The starting design was a 90-residue helical minibinder set against an ABM domain-containing protein from Actinomycetota.

Target sequence: MIIRVTDTAIDPEDLERCTRMLKDHITPALASLSGSRGIEIHVRVDESHGDLVEVAVVSRWDHRDAMELAVRSDEYTDAMAELRPLFQQAPIVRIFELVD

Starting design: SEEERFREELAERILEALEEGKTEEFLEEFRELLEERKDEDPKEVVDELFREIARILREVGQFAESPEAVDRLEQDLENELFAFEQAAKQ

Structure prediction before any mutation:
Amino acid sequence: MIIRVTDTAIDPEDLERCTRMLKDHITPALASLSGSRGIEIHVRVDESHGDLVEVAVVSRWDHRDAMELAVRSDEYTDAMAELRPLFQQAPIVRIFELVD
Amino acid sequence: SEEERFREELAERILEALEEGKTEEFLEEFRELLEERKDEDPKEVVDELFREIARILREVGQFAESPEAVDRLEQDLENELFAFEQAAKQ
């Protein structure tokens, strides 16, 4: 199982809008494809990133090919383009393999 | 069309960089491309290139020497786009 984490920082006043856009557009774009095994939105609640709020999208995939198809789809790319103005730092992508 | 030719040339350069491990040389070219467009609306430039890069990686990413090479290039390009947009705010 492959796990993809996209992490960025958001101005607190934009947090509700950001999480709503993620739920309305990113989650469906990633969940609709074969091999998708779950999408979560995380808001960091411990030691803050200065005056900013850390937000992450965590997605799970059967294999890398399914992940790549999803994150390069028009649906995902369009949604991310709408979200980018809210990012206060460059999004960082990390890809993990589940060790069970 | 001229847009189609630009996209094809960009895709060839990205593919070459990924196959040969010359991503640093491509990043220098990409920075020059961004510099040439510094007088345009930075949001429009970033939006255009972000969408084009996503489309290109979908088409040619499988030909990279490794999936990790694609991930590294994608992160580096993301960093360049963000820096370009931030510099325009100054």
């Amino acid at each position: 199982m492959i796990i993809r984490v996209t992490d960025t920082a958001i101005d607190p006043e934009d947090l509700e809008r950001c999480t709503r856009m993620l739920k309305d557009h990113i989650t469906p774009a990633l969940a609709s494809l074969s091999g998708s095994r779950g999408i979560e939105i995380h808001v960091r609640v411990d030691e803050s990133h200065g005056d900013l709020v850390e937000v992450a999208v965590v997605s799970r995939w059967d294999h890398r090919d399914a992940m790549e198809l999803a994150v390069r789809s028009d649906e995902y790319t369009d949604a991310m383009a709408e979200l980018r103005p809210l990012f206060q730092q460059a999004p960082i992508v990390r890809i993990f393999e589940l060790v069970d | 069309s001229e847009e189609e030719r630009f996209r094809e040339e960009l895709a060839e350069r990205i593919l070459e960089a990924l196959e040969e491990g010359k991503t640093e040389e491509f990043l220098e070219e990409f920075r020059e491309l961004l510099e040439e467009r510094k007088d345009e609306d930075p949001k429009e430039v970033v939006d255009e290139l972000f969408r084009e890069i996503a489309r290109i990686l979908r088409e040619v990413g499988q030909f990279a020497e490794s999936p990790e090479a694609v991930d590294r290039l994608e992160q580096d390009l993301e960093n360049e786009l963000f820096a370009f947009e931030q510099a325009a705010k100054q």

Helices 3 and 4 of the binder made the contacts. Helix 3 lay along a helical stretch of the target, from R72 to R84. Helix 4 paired its acids with target arginines and reached the loop and strand from F87 to V93. Every structure and effect here came from computer prediction rather than measurement. Each mutant was made from the best design so far, the template.

## Mutant 1

We began with R58->H and E74->N. Binder R58 had packed on target R72, hydrogen-bonded to its backbone and formed a salt bridge with target D74; binder E74 had paired with R72. In the prediction, the mutant seemed to bind less strongly than the template. H58 kept only the packing, and N74 hardly reached R72. Losing the charge pairs probably mattered.

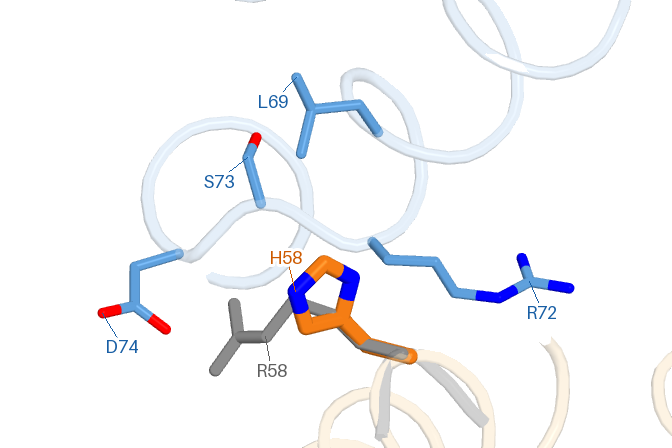
R58->H near target R72 and D74, with the old side chain gray, the new one orange and target residues blue. Dashes in these pictures mark polar contacts in a single prediction; the discussion ignores those that don't recur across predictions.

## Mutant 2

Next came V46->I, A54->G and F82->Y. V46 had grazed target R84, A54 had rested on T77, and F82 had lain against the F87 to A90 loop. Predicted affinity fell steeply, and no reliable pose emerged. Glycine may have loosened helix 3, or the tyrosine hydroxyl may have fitted poorly.

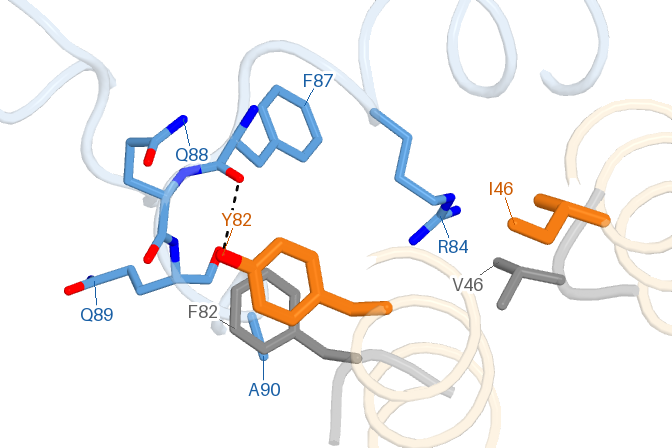
F82->Y and V46->I beside target R84 and F87 to A90.

## Mutant 3

Here the edits were F50->Y and D71->V. F50 had covered target T77, M80, A81 and R84, while D71 had paired with target R64. Of the two designs, the template was the better predicted binder. Y50 held only T77 and M80, and V71 touched target I95 instead, perhaps a poor exchange for a salt bridge.

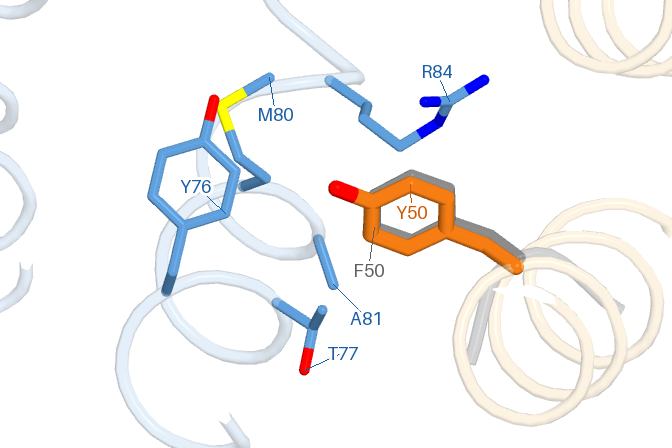
F50->Y among target T77, M80, A81 and R84.

## Mutant 4

R51->Y accompanied D71->V, the edit at target R64's partner. R51 had packed on target T77 and D78 and paired with the latter. The mutant appeared far weaker in the model and could not be placed with confidence. Removing a charge pair from each helix was a plausible cause.

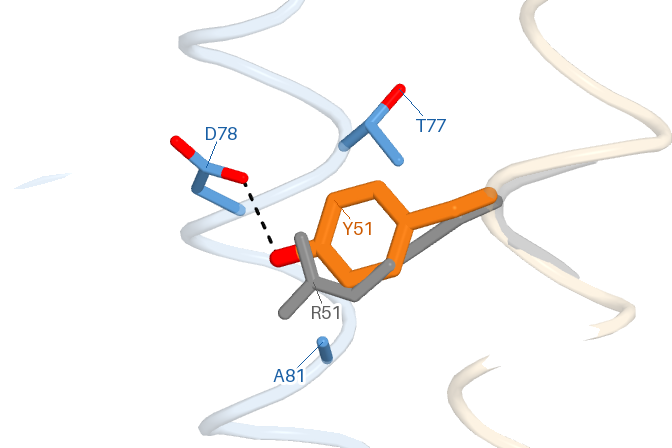
R51->Y near target T77, D78 and A81.

## Mutant 5

K43->L and F63->Y both lay in helix 3. K43 had brushed target P85, and F63 had made no stable contact. Computed affinity improved, and both edits entered the template. Neither new residue held the target steadily, and binder R51 stopped packing on D78, so the contacts did not explain the gain.

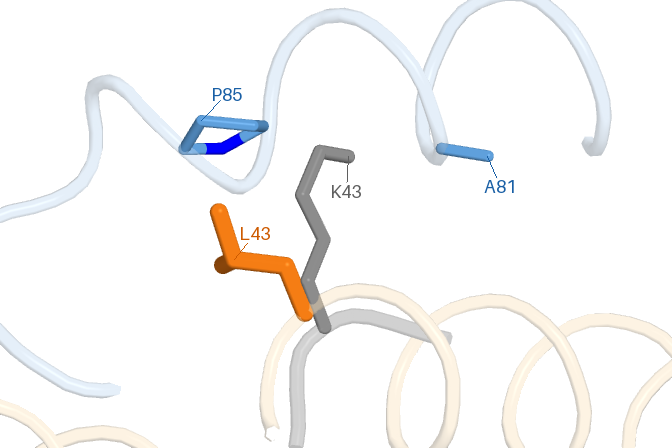
K43->L near target A81 and P85.

## Mutant 6

A54->H and R58->Q altered the residue on target T77 and the arginine spanning target R72 and D74. The template was by far the better predicted binder. H54 still touched T77, and Q58 kept its hold on R72, but the D74 bridge vanished. Binder D71 gained a bridge to R72, while binder E78 lost R84 and P91. The missing charge or histidine's bulk may have shifted the fit.

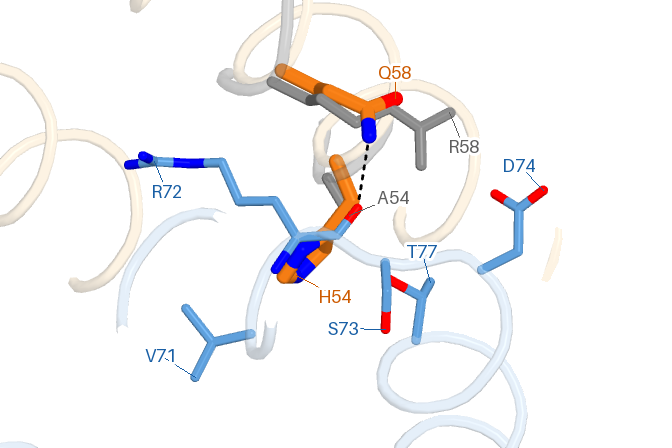
R58->Q and A54->H along target R72, D74 and T77.

## Mutant 7

This mutant combined F50->E, R51->E and K89->R. F50 had covered the target patch around M80, R51 had engaged target D78 and A81, and K89 had skimmed P85. Modelled binding seemed much weaker, with no dependable pose. E51 would have faced another acid, and E50 would have put charge on a largely nonpolar patch.

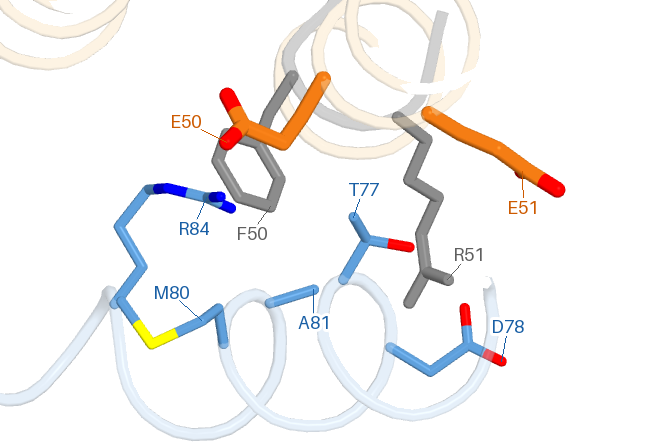
F50->E and R51->E facing target T77, D78, M80 and R84.

## Mutant 8

E74->K and E78->G replaced helix 4 acids that had paired with target R72 and R84, respectively; E78 had also touched P91. Predicted affinity dropped sharply, and the pose became uncertain. Lysine probably repelled R72, while glycine offered R84 nothing and could have weakened the helix.

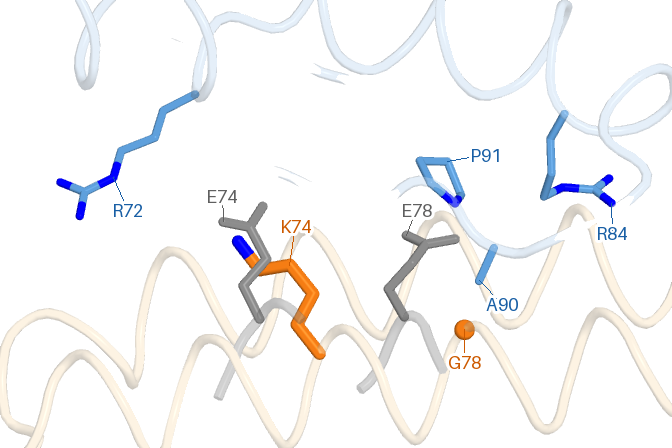
E78->G and E74->K near target R72, R84 and P91.

## Mutant 9

F50->M and E74->D changed the ring over target T77 to R84 and the acid facing R72. Neither design was the better predicted binder, so the template stayed. M50 packed on M80 and R84, and D74 kept the R72 bridge. Binder V46 and E85 also picked up R84. Preserving nonpolar character and charge apparently sufficed.

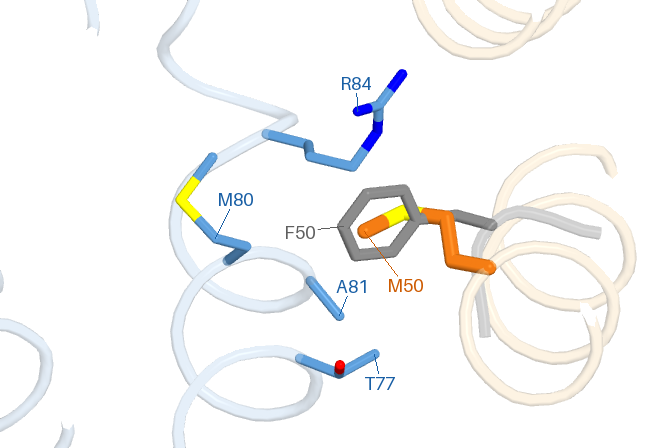
F50->M beside target M80 and R84.

## Mutant 10

Then came E9->R, F50->Q and D71->S. E9 had no lasting contact, F50 had covered the target's M80 patch, and D71 had paired with target R64, though close to the like-charged E68. The mutant looked much weaker in the prediction. R9 made no stable contact, Q50 touched only R84, and S71 hydrogen-bonded to R64. New contacts from binder V46, R51 and E85 apparently could not offset a polar residue at 50 and the lost bridge.

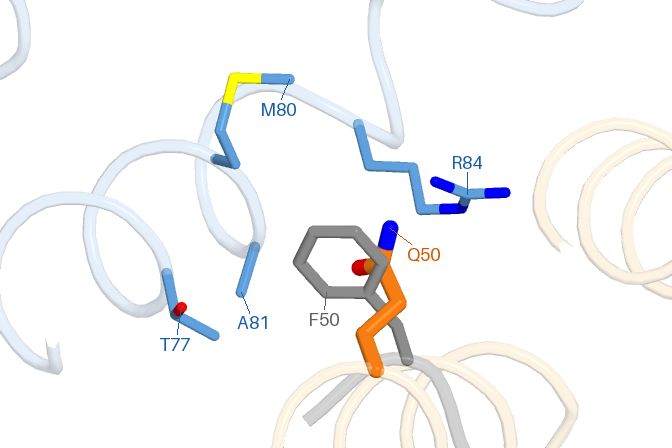
F50->Q near target T77, M80 and R84.

## Mutant 11

R58->Y and V70->W introduced aromatic rings. R58 had held target R72 and D74, whereas V70 had only grazed R72. Computed affinity declined steeply, leaving no trustworthy pose. Tyrosine could not replace the positive charge, and tryptophan may have crowded R72.

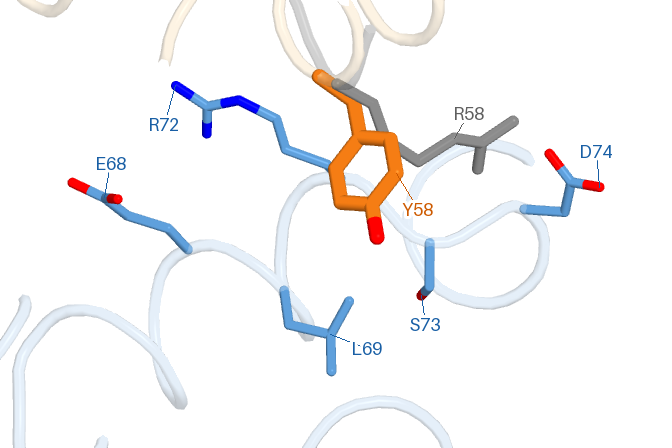
R58->Y near target R72 and D74.

## Mutant 12

E19->K in helix 1 and E52->M in helix 3 replaced acids without steady target contacts. The better predicted binder was the mutant, which became the template. The new residues also stayed off the target, leaving the gain unexplained by contacts. A less negative binder might have suited this acid-rich target.

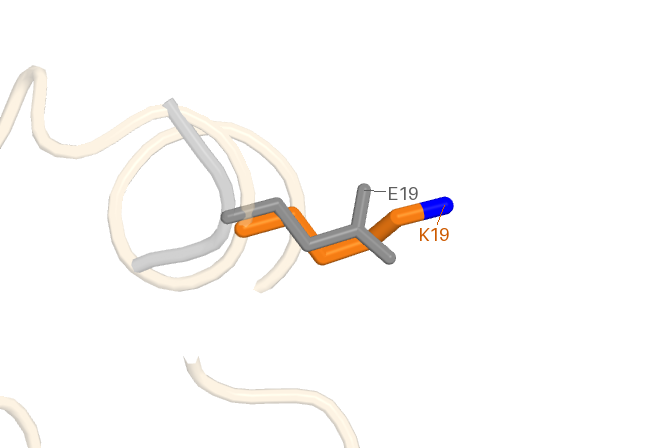
E19->K, with no target residue close enough to draw.

## Mutant 13

L57->K and D71->A changed the leucine against target R72 and the partner of target R64. Predicted binding seemed far weaker, and the model found no convincing placement. Lysine would have brought like charge to R72, and alanine could not pair with R64.

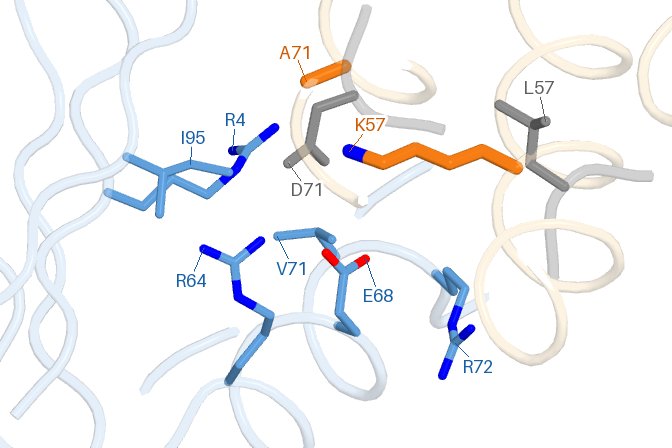
L57->K and D71->A near target R64, E68 and R72.

## Mutant 14

Here we had D47->A, F50->L and Q75->N. D47 had brushed target A81, F50 had covered the surrounding patch, and Q75 had hydrogen-bonded to the backbone of target P91 and V93. Modelled affinity declined. A47 still grazed A81, L50 packed only there, and N75 reached only V93, probably because it was shorter. Binder A54 also moved from T77 to R72.

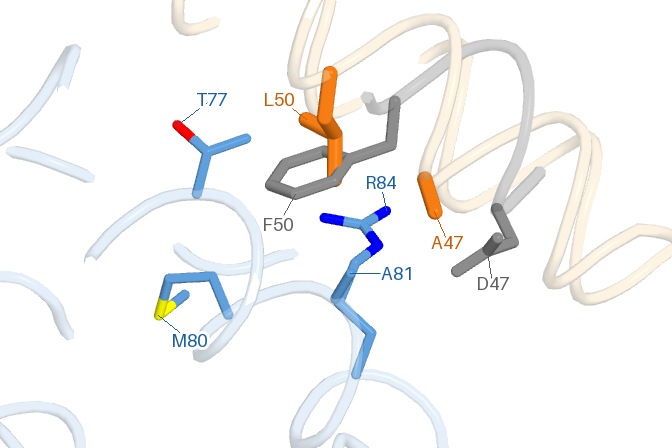
F50->L and D47->A near target M80, A81 and R84.

## Mutant 15

L43->K, F50->M and E65->P came together. L43 and the loop residue E65 had no stable target contacts; F50 had covered target T77, M80, A81 and R84. Of the two, the mutant was predicted to bind better, and all its edits were kept. The restored K43 hydrogen-bonded to A81's backbone and packed on P85. M50 and binder V46 packed on R84, binder D47 paired with it, and P65 stayed off the target. Flexible methionine may have let helix 3 settle around R84, though no edit was isolated.

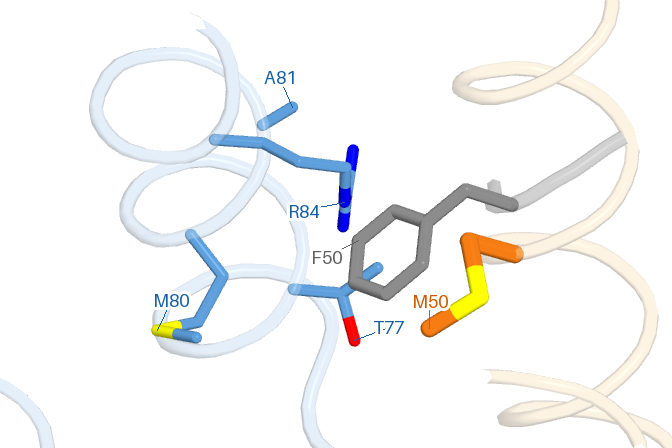
F50->M near target A81 and R84.

## Mutant 16

K43->F and F82->T replaced the lysine on target A81 and P85 and the ring on the F87 to A90 loop. The mutant seemed to bind far less strongly in the model, with no reliable pose. F43 could not offer lysine's hydrogen bond, and threonine was probably too small to cover the loop.

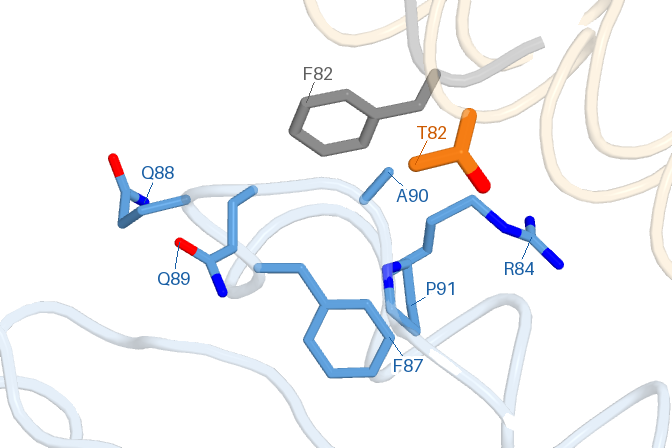
F82->T against target F87 to A90.

## Mutant 17

The edits were D47->E, R51->M and Q75->E. D47 had engaged target A81 and R84, R51 had paired with target D74 and D78, and Q75 had bonded to the P91 and V93 backbone. Predicted affinity fell heavily, and the placement was uncertain. Methionine could not pair with acids, and glutamate lacked glutamine's hydrogen-bond donor.

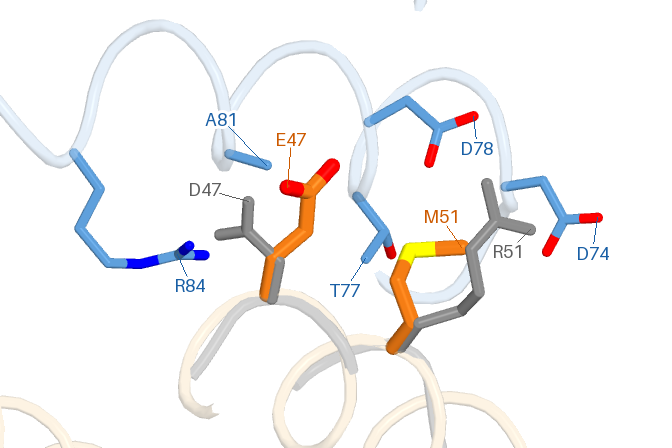
R51->M and D47->E near target D74, D78 and R84, with the mutant laid onto the template's pose.

## What the predictions favored

Mutant 15 was the best overall, with a confidently modelled interface and far stronger predicted binding than the start. It carried E19->K, F50->M, E52->M, F63->Y and E65->P.

Final design: SEEERFREELAERILEALKEGKTEEFLEEFRELLEERKDEDPKEVVDELMRMIARILREVGQYAPSPEAVDRLEQDLENELFAFEQAAKQ

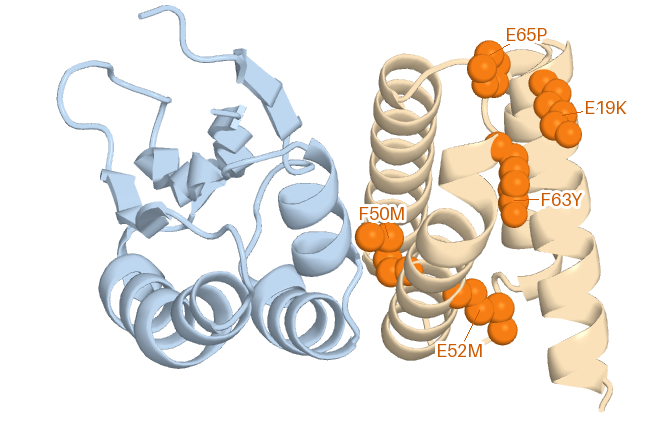
The final complex, with the target pale blue, the binder pale orange and side chains that differ from the start as orange spheres.

Because edits always came in groups, the preferences at individual positions remained inferences. The predictions favored matching charges: binder arginines at 51, 55 and 58 facing target D74 and D78, and binder acids at 47, 71 and 74 facing target R84, R64 and R72. At 74, the shorter aspartate was tolerated alongside M50.

They also favored nonpolar packing, with methionine or phenylalanine at binder position 50, A54 and L57 against target R72, and F82 on the target loop. Binder Q75 supplied the reach to bond with the target backbone, E78 rested on P91, and K43 held A81 and P85.

The changes to avoid, going by the predictions, were neutralizing or reversing the paired charges, putting glycine in the contact helices, and placing polar side chains at 50, 57 or 82.